# Tuning a minibinder against a sigma-70 region 4 domain

The surface this binder covers runs from a loop near the target's N-terminus, where aromatic and acidic side chains mingle, across a helical face interrupted by a short, arginine-bearing turn. The target is an RNA polymerase sigma factor 70 region 4 type 2 domain-containing protein from Actinomycetota, and the binder is a 93-residue minibinder that meets it with three helices.

Target sequence: MQNREFDLDVTFDEGDPDLSGYSEQSIRAEIEKLPDAIKPVAQGVLLEKRTMSDVSQALGLRQAELVNRLHRAKLAIAEALGNH

Starting binder: SKEKEKLLKKIYWNFENVEDSKTKIENPEMSDEEFKLLLKSIKVLLKGMEEQKEKLKKFGLYKEAKEAERKMKDLKKRARKRFEEWLRRKRSQ

Co-folded model of the target and the binder:
């Protein structure tokens, strides 16, 4: 192992899709179609531009679960808008 | 005072997030994708707590800042240990 110590400044690629090519109106429309389990997370972070910490606190979701739900939301939005 | 109260609520919520992350990181049945997302979450959490720690010091809340530092160091240590274990599994196939 070349790096003997875990460095939290090194990030994994988590595979989030790139939504930058779509209009805000298109993204908003797809967010409204999301399952209730992930919709409020997408609304808070992607539309309202709130920090993950603020959305986590407001929704009563642990931040680890918030990150998971945001990932799922981005995948669903990308699939709907044609990034198959 | 409202700023101070809001900061205290945020840091205590993040103390709960630290404990949740510690529980999750000890789970050996996690897929690689789930593990990578957990590490991303921990990175975001620790970055936020570092900023909150500095604000706590500016408000004179040194006991809370010291507790935040202790929890951050413990979580970093546990995350490092688990990451090293994950790497060993990936390379010992």
């Amino acid at each position: 192992m070349q790096n003997r110590e875990f460095d939290l400044d090194v990030t994994f690629d988590e595979g989030d899709p790139d939504l930058s090519g779509y209009s805000e109106q298109s993204i908003r429309a797809e967010i409204e179609k999301l399952p209730d389990a992930i919709k409020p997370v997408a609304q808070g972070v992607l539309l309202e531009k709130r920090t993950m910490s603020d959305v986590s606190q407001a929704l009563g979701l642990r931040q680890a679960e918030l990150v998971n739900r945001l990932h799922r939301a981005k995948l669903a939005i990308a699939e709907a808008l044609g990034n198959h | 005072s409202k700023e101070k109260e809001k900061l205290l609520k945020k840091i205590y919520w993040n103390f709960e997030n630290v404990e949740d992350s510690k529980t999750k990181i000890e789970n050996p049945e996690m897929s690689d994708e789930e593990f990578k997302l957990l590490l991303k979450s921990i990175k975001v959490l620790l970055k936020g707590m570092e900023e909150q720690k500095e604000k706590l010091k500016k408000f004179g809340l040194y006991k809370e800042a010291k507790e935040a530092e202790r929890k951050m160091k413990d979580l970093k240590k546990r995350a490092r240990k688990r990451f090293e274990e994950w790497l060993r599994r990936k390379r010992s196939q």

Every structure and every effect on binding described here is computed, not measured. Each variant is built on and compared with the reference, meaning the best design so far.

## The turn and the neighboring helical face

W13F, in binder helix 1, is predicted to weaken binding. The tryptophan lies across target S56, Q57, G60, L61 and R62 and hydrogen-bonds to S56. Phenylalanine, smaller and without a side-chain donor, reaches only S56 and Q57. Binder S41 also loses its hydrogen bond to the backbone of target A64. Poorer coverage of the turn probably explains the result in this background.

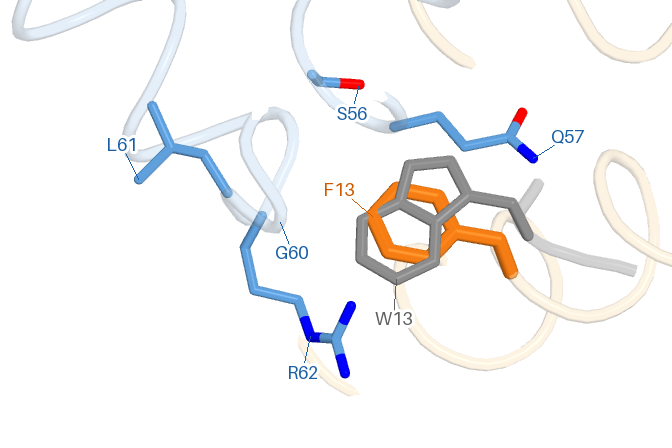
W13F beside target S56, Q57, G60, L61 and R62, with the old side chain in gray, the new one in orange and target residues in blue. The close-ups each come from a single predicted structure, whose polar contacts are dashed; the text follows the consensus of the predictions, so the two can differ.

With W13Y, L39Y and E84Q together, predicted affinity falls. Binder Y13 hydrogen-bonds to the backbones of target S56 and L61 but covers less of the turn than tryptophan. In helix 2, Y39 keeps target F12 and trades F6 for L8, while binder position 84 has no lasting contact either way. Either tyrosine could be responsible.

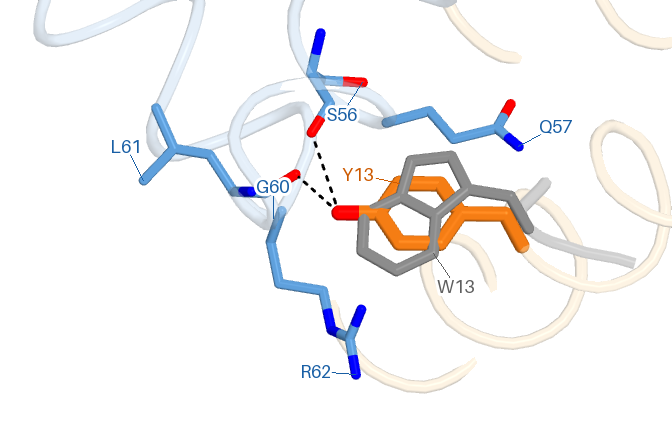
W13Y with target S56, Q57, G60, L61 and R62.

E33L, in helix 2, is expected to enhance affinity. The glutamate only grazes target H71, whereas leucine rests against it, suggesting that the ring suits a nonpolar partner here. Binder L37 also gains target V67, and binder K36 forms a salt bridge with target E14, although some other contacts with the N-terminal loop lapse. This variant becomes the reference.

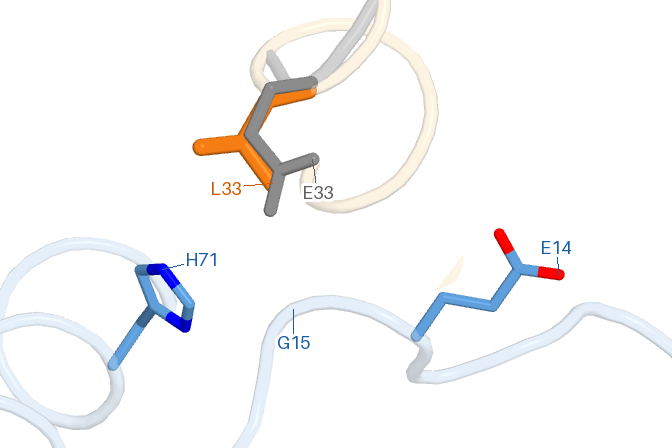
E33L with target E14, G15 and H71.

## Helix 1 along the target's S53 to A64 stretch

D20S is predicted to weaken binding sharply. Both side chains touch target R62, and the loss of the hydrogen bond between binder S41 and target A64 hardly accounts for so large an effect. One plausible reason is electrostatic: aspartate can favor a nearby arginine even without a salt bridge, and serine lacks that charge.

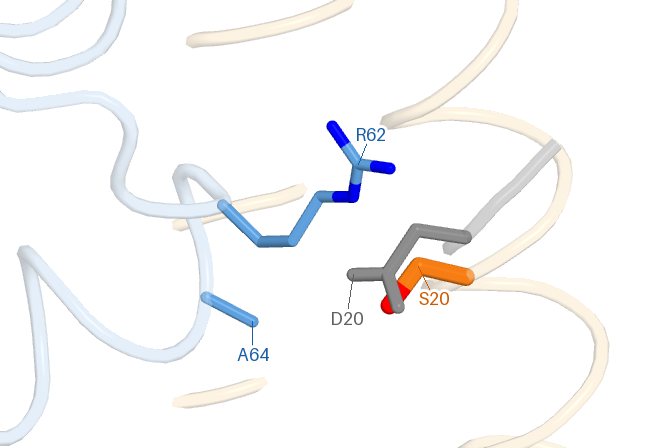
D20S beside target R62 and A64.

Combining N14Q, D20Y and E34D is expected to reduce affinity. Binder Y20 lies against target R62 and A64, but binder E16 and K24 lose their respective packing against those residues. Binder Q14 and D34 merely brush the target. Removing the charge at position 20 may again be costly, although this variant does not isolate it.

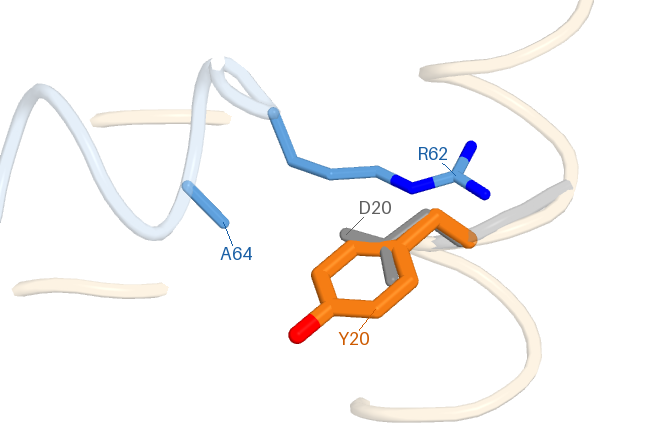
D20Y beside target R62 and A64.

Predicted affinity falls with K10N, N14Y and F83Y. Binder position 10 exchanges a salt bridge with target D54 for a hydrogen bond to Q57. Binder Y14 gains a hydrogen bond to target S53, and position 83 stays against target F6. Meanwhile, binder W13 loses its bond to target S56 and its contact with R62. The new polar contacts apparently do not repay these losses.

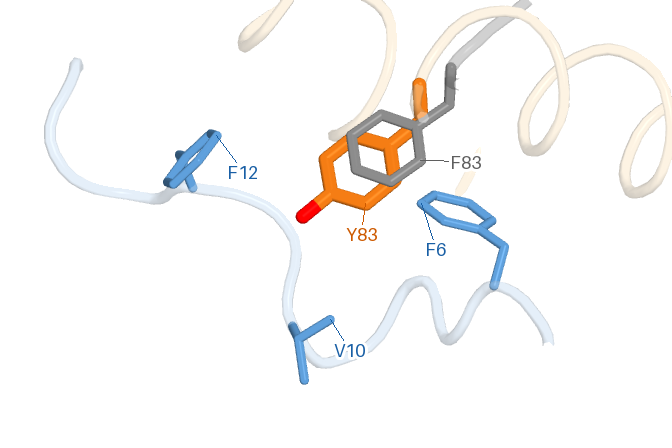
F83Y with target F6, V10 and F12.

The set W13T, S41T and V44S is expected to reduce affinity greatly. In the reference, these positions respectively cover the turn, sit against target Q63, A64 and V67, and touch target M52. The variant cannot be placed reliably on the target, so its contacts are unknown. Shedding an aromatic ring and a hydrophobic valine at once may remove too much of the interface.

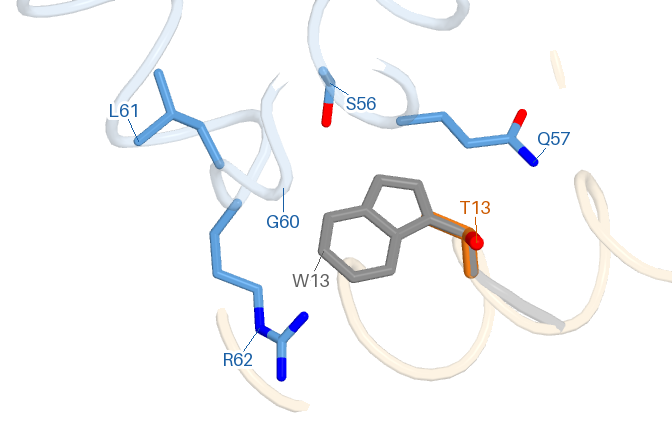
W13T with target S56, Q57, G60, L61 and R62, the variant overlaid on the earlier design's pose.

With W13F, N14Q and N17D, predicted affinity rises. Binder D17 keeps the asparagine's hydrogen bond to the backbone of target Q63, nestles against R62 and Q63, and adds a salt bridge to R62. Binder F13 here reaches target G60 and R62 as well as S56 and Q57, while binder Q14 only skims target S53.

Since W13F alone is unfavorable in the starting design, the new salt bridge is an attractive explanation, but none of the three mutations is isolated in this background. All three pass into the new reference.

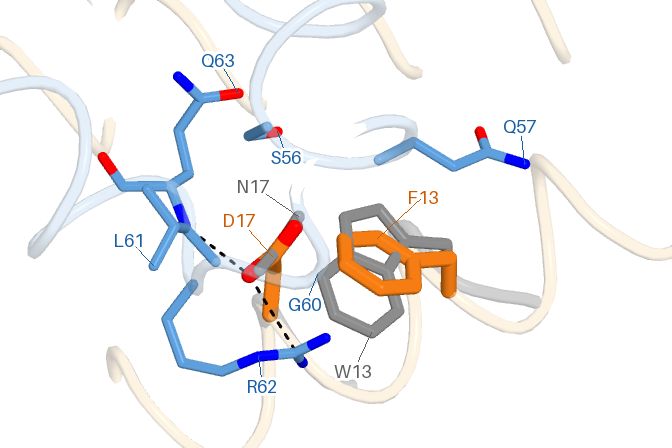
W13F and N17D with target S56, Q57, G60, L61, R62 and Q63.

## The N-terminal loop and the middle of the interface

F83L, in helix 3, leaves predicted affinity about the same. Phenylalanine contacts target F6 and F12, while leucine meets target L8, which binder K43 no longer touches. One hydrophobic contact seems able to stand in for another here. The reference keeps F83.

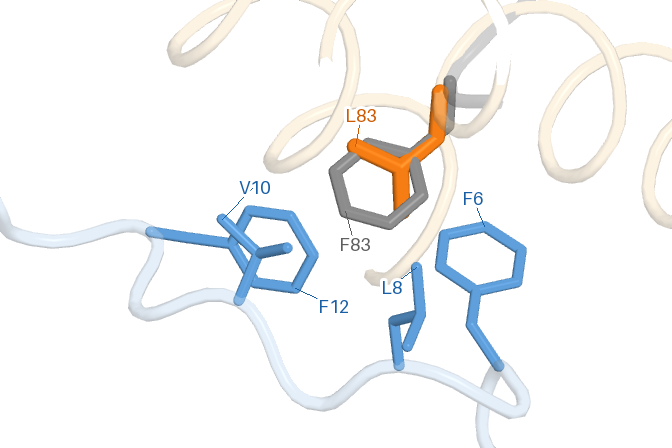
F83L with target F6, L8, V10 and F12.

S41A makes no appreciable difference to predicted binding. Alanine fits against target Q63, A64 and V67 just as serine does. In this reference the serine has no hydrogen bond to the target, so its hydroxyl is probably dispensable. The reference is unchanged.

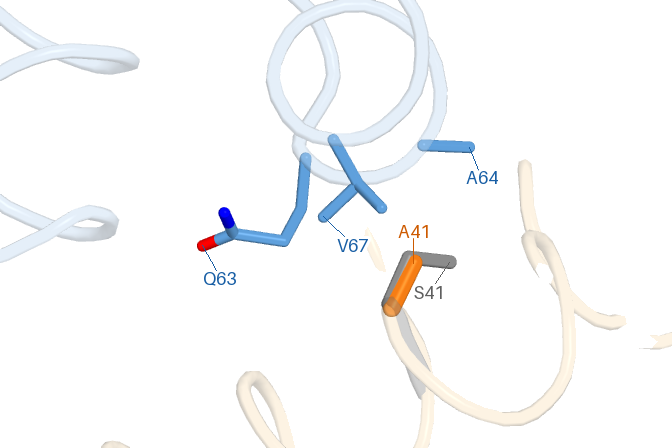
S41A against target Q63, A64 and V67.

Together, E16I, K76R and R91K are predicted to weaken binding. Binder I16 still touches target R62 but loses the glutamate's salt bridge and backbone hydrogen bond to it. Binder R76 gains a salt bridge with target E5, and position 91 makes no persistent contact. A charge pair on the loop may be worth less than one at the turn.

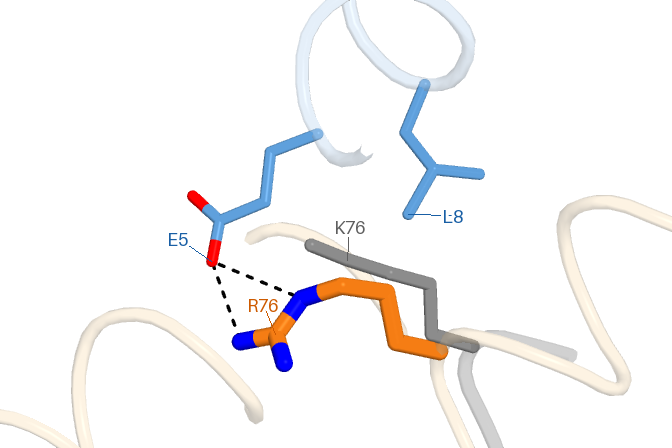
K76R with target E5 and L8.

The variant carrying F13Y, K36S and L38P is expected to reduce affinity. Binder Y13 hydrogen-bonds to target R62 and the backbones of S56 and L61, but no longer covers G60. Binder S36 retains target F12. Proline, lacking a backbone NH, may distort helix 2, which would fit neighboring L37 losing target V67.

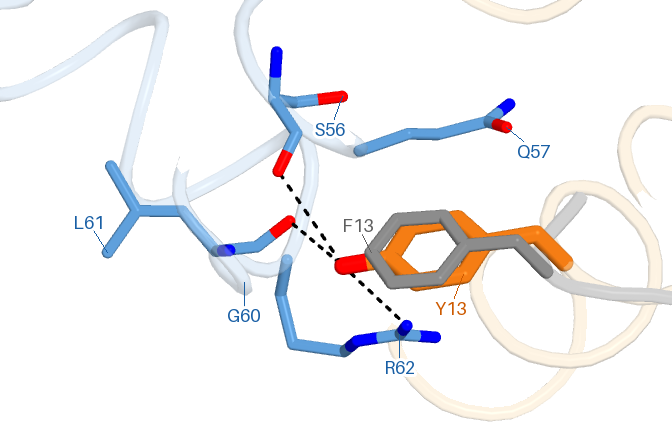
F13Y with target S56, Q57, G60, L61 and R62.

When Q14N, E16G and S41A are combined, predicted affinity falls. Binder N14 gains a hydrogen bond to target Q57, and binder A41 preserves the serine's contacts. Binder G16 keeps the backbone bond to target R62 but cannot form the salt bridge. Because S41A alone is neutral, suspicion falls mainly on the glycine, which also tends to destabilize helices.

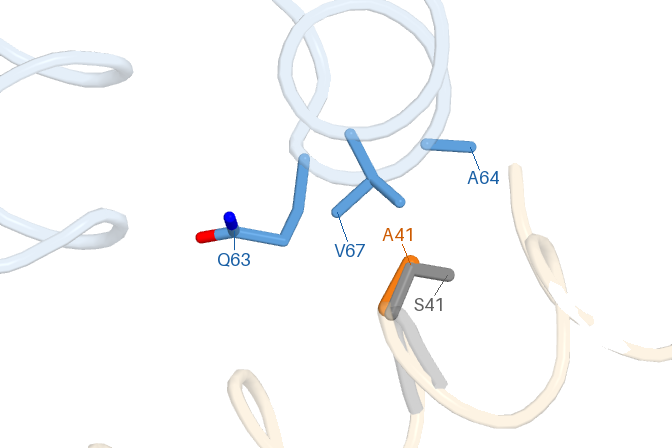
S41A with target Q63, A64 and V67.

F13W, G48D and D74E leave predicted binding essentially unchanged. Tryptophan restores the hydrogen bond to target S56 but covers the same residues as phenylalanine. Binder D48 only grazes target S53, and binder E74 has no lasting contact. The larger ring seems to offer little in this background, unless the other mutations mask a gain. None is carried forward.

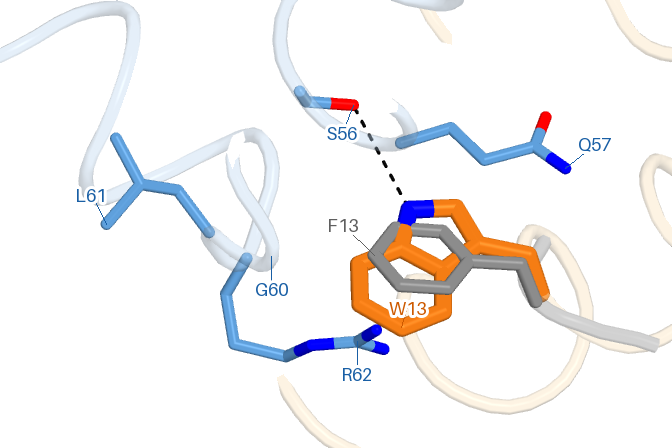
F13W with target S56, Q57, G60, L61 and R62.

Introducing Q14I, E16T and R80G is predicted to weaken binding. Binder T16 gives up the salt bridge and backbone bond to target R62, binder G80 loses most of the arginine's contact with target F6, and binder I14 makes only glancing contacts. Each replacement of binder E16 thus accompanies a predicted loss, though always alongside other mutations.

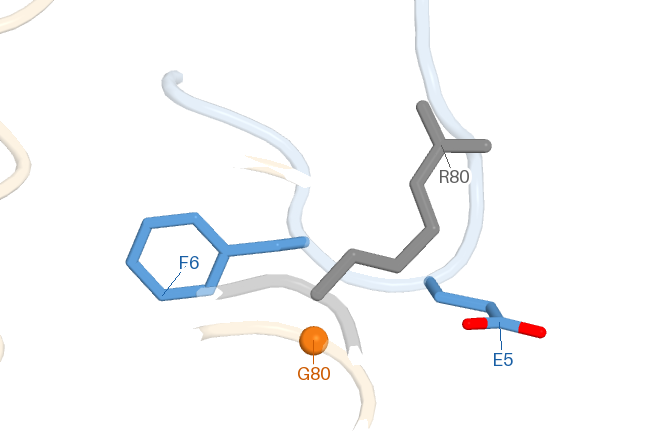
R80G beside target E5 and F6.

## Helix 2 from target S53 to H71

With L37P, predicted affinity falls steeply. Leucine spans target V67 and H71, whereas proline just brushes V67 and N68. Over in helix 1, binder K10 loses target Q57 and binder F13 loses target G60. The likely cost is both a missing hydrophobic contact and a disturbed helix.

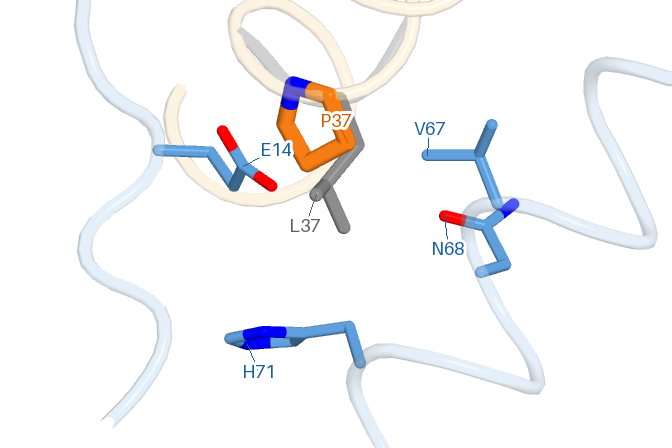
L37P with target E14, V67, N68 and H71.

The combination of V18I, S41A and G48S is predicted to strengthen binding. Binder S48 hydrogen-bonds to target S53, where glycine offers no stable contact, and binder R80 gains a bond to the backbone of target R4. Binder A41 keeps the same neighbors, and position 18 remains without a steady target partner. The new serine is a plausible contributor, but an effect of I18 within the binder cannot be excluded. This variant becomes the reference.

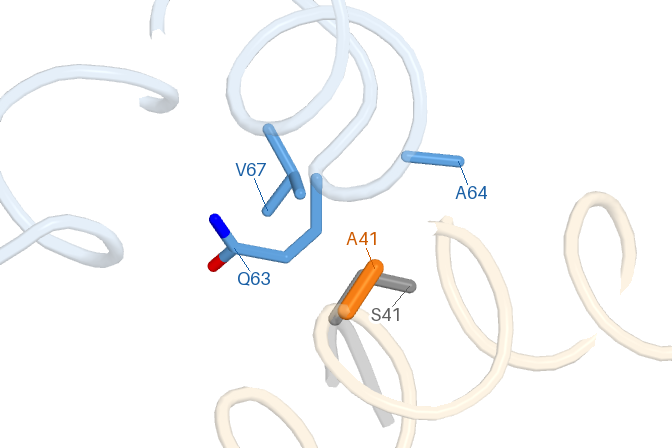
S41A beside target Q63, A64 and V67.

F13W, L33E and A41S, each a return to the starting residue, are together expected to reduce affinity. Binder E33 hydrogen-bonds to target H71 in place of leucine's nonpolar contact, and binder S41 bonds to the backbone of target A64. However, binder W13 misses target S56, binder L37 loses target V67, and binder D17 fits less closely against target R62. The result agrees with the earlier preference for L33, without isolating it.

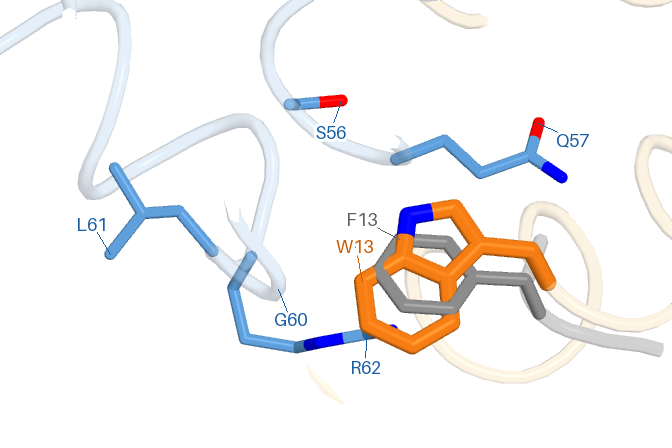
F13W beside target S56, Q57, G60, L61 and R62.

## The interface as a whole

The best design carries W13F, N14Q, N17D, V18I, E33L, S41A and G48S. Its predicted binding is much stronger than the starting design's, and its interface is modelled with confidence.

Final binder: SKEKEKLLKKIYFQFEDIEDSKTKIENPEMSDLEFKLLLKAIKVLLKSMEEQKEKLKKFGLYKEAKEAERKMKDLKKRARKRFEEWLRRKRSQ

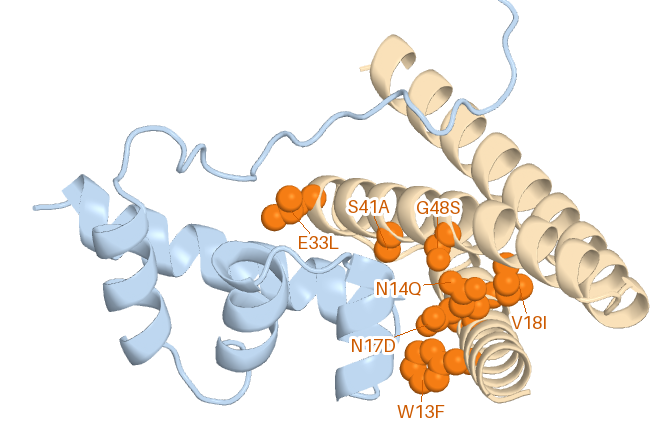
The whole final complex, with the target in pale blue, the binder in pale orange and side chains that differ from the start as orange spheres.

On binder helix 1, the predictions favor acidic side chains at 16, 17 and 20 around target R62, and a lysine at 10 opposite target D54. Binder position 13 suits an aromatic ring covering the turn: tryptophan is preferred in the starting background, while phenylalanine serves in designs that also carry Q14 and D17.

On helix 2, they favor leucines at 33 and 37 over the target's V67 and H71 patch, and a small residue, alanine or serine, at 41. The best design also sets V44 against target M52 and S48 within hydrogen-bonding reach of target S53. Binder L39, K43, L46, R80 and F83 cover the N-terminal loop, with position 83 accepting leucine too.

The predictions argue against removing the acids near target R62, putting proline in helix 2, or changing binder positions 13, 41 and 44 together to small polar residues. They also suggest that an extra hydrogen bond seldom makes up for lost packing or a lost salt bridge.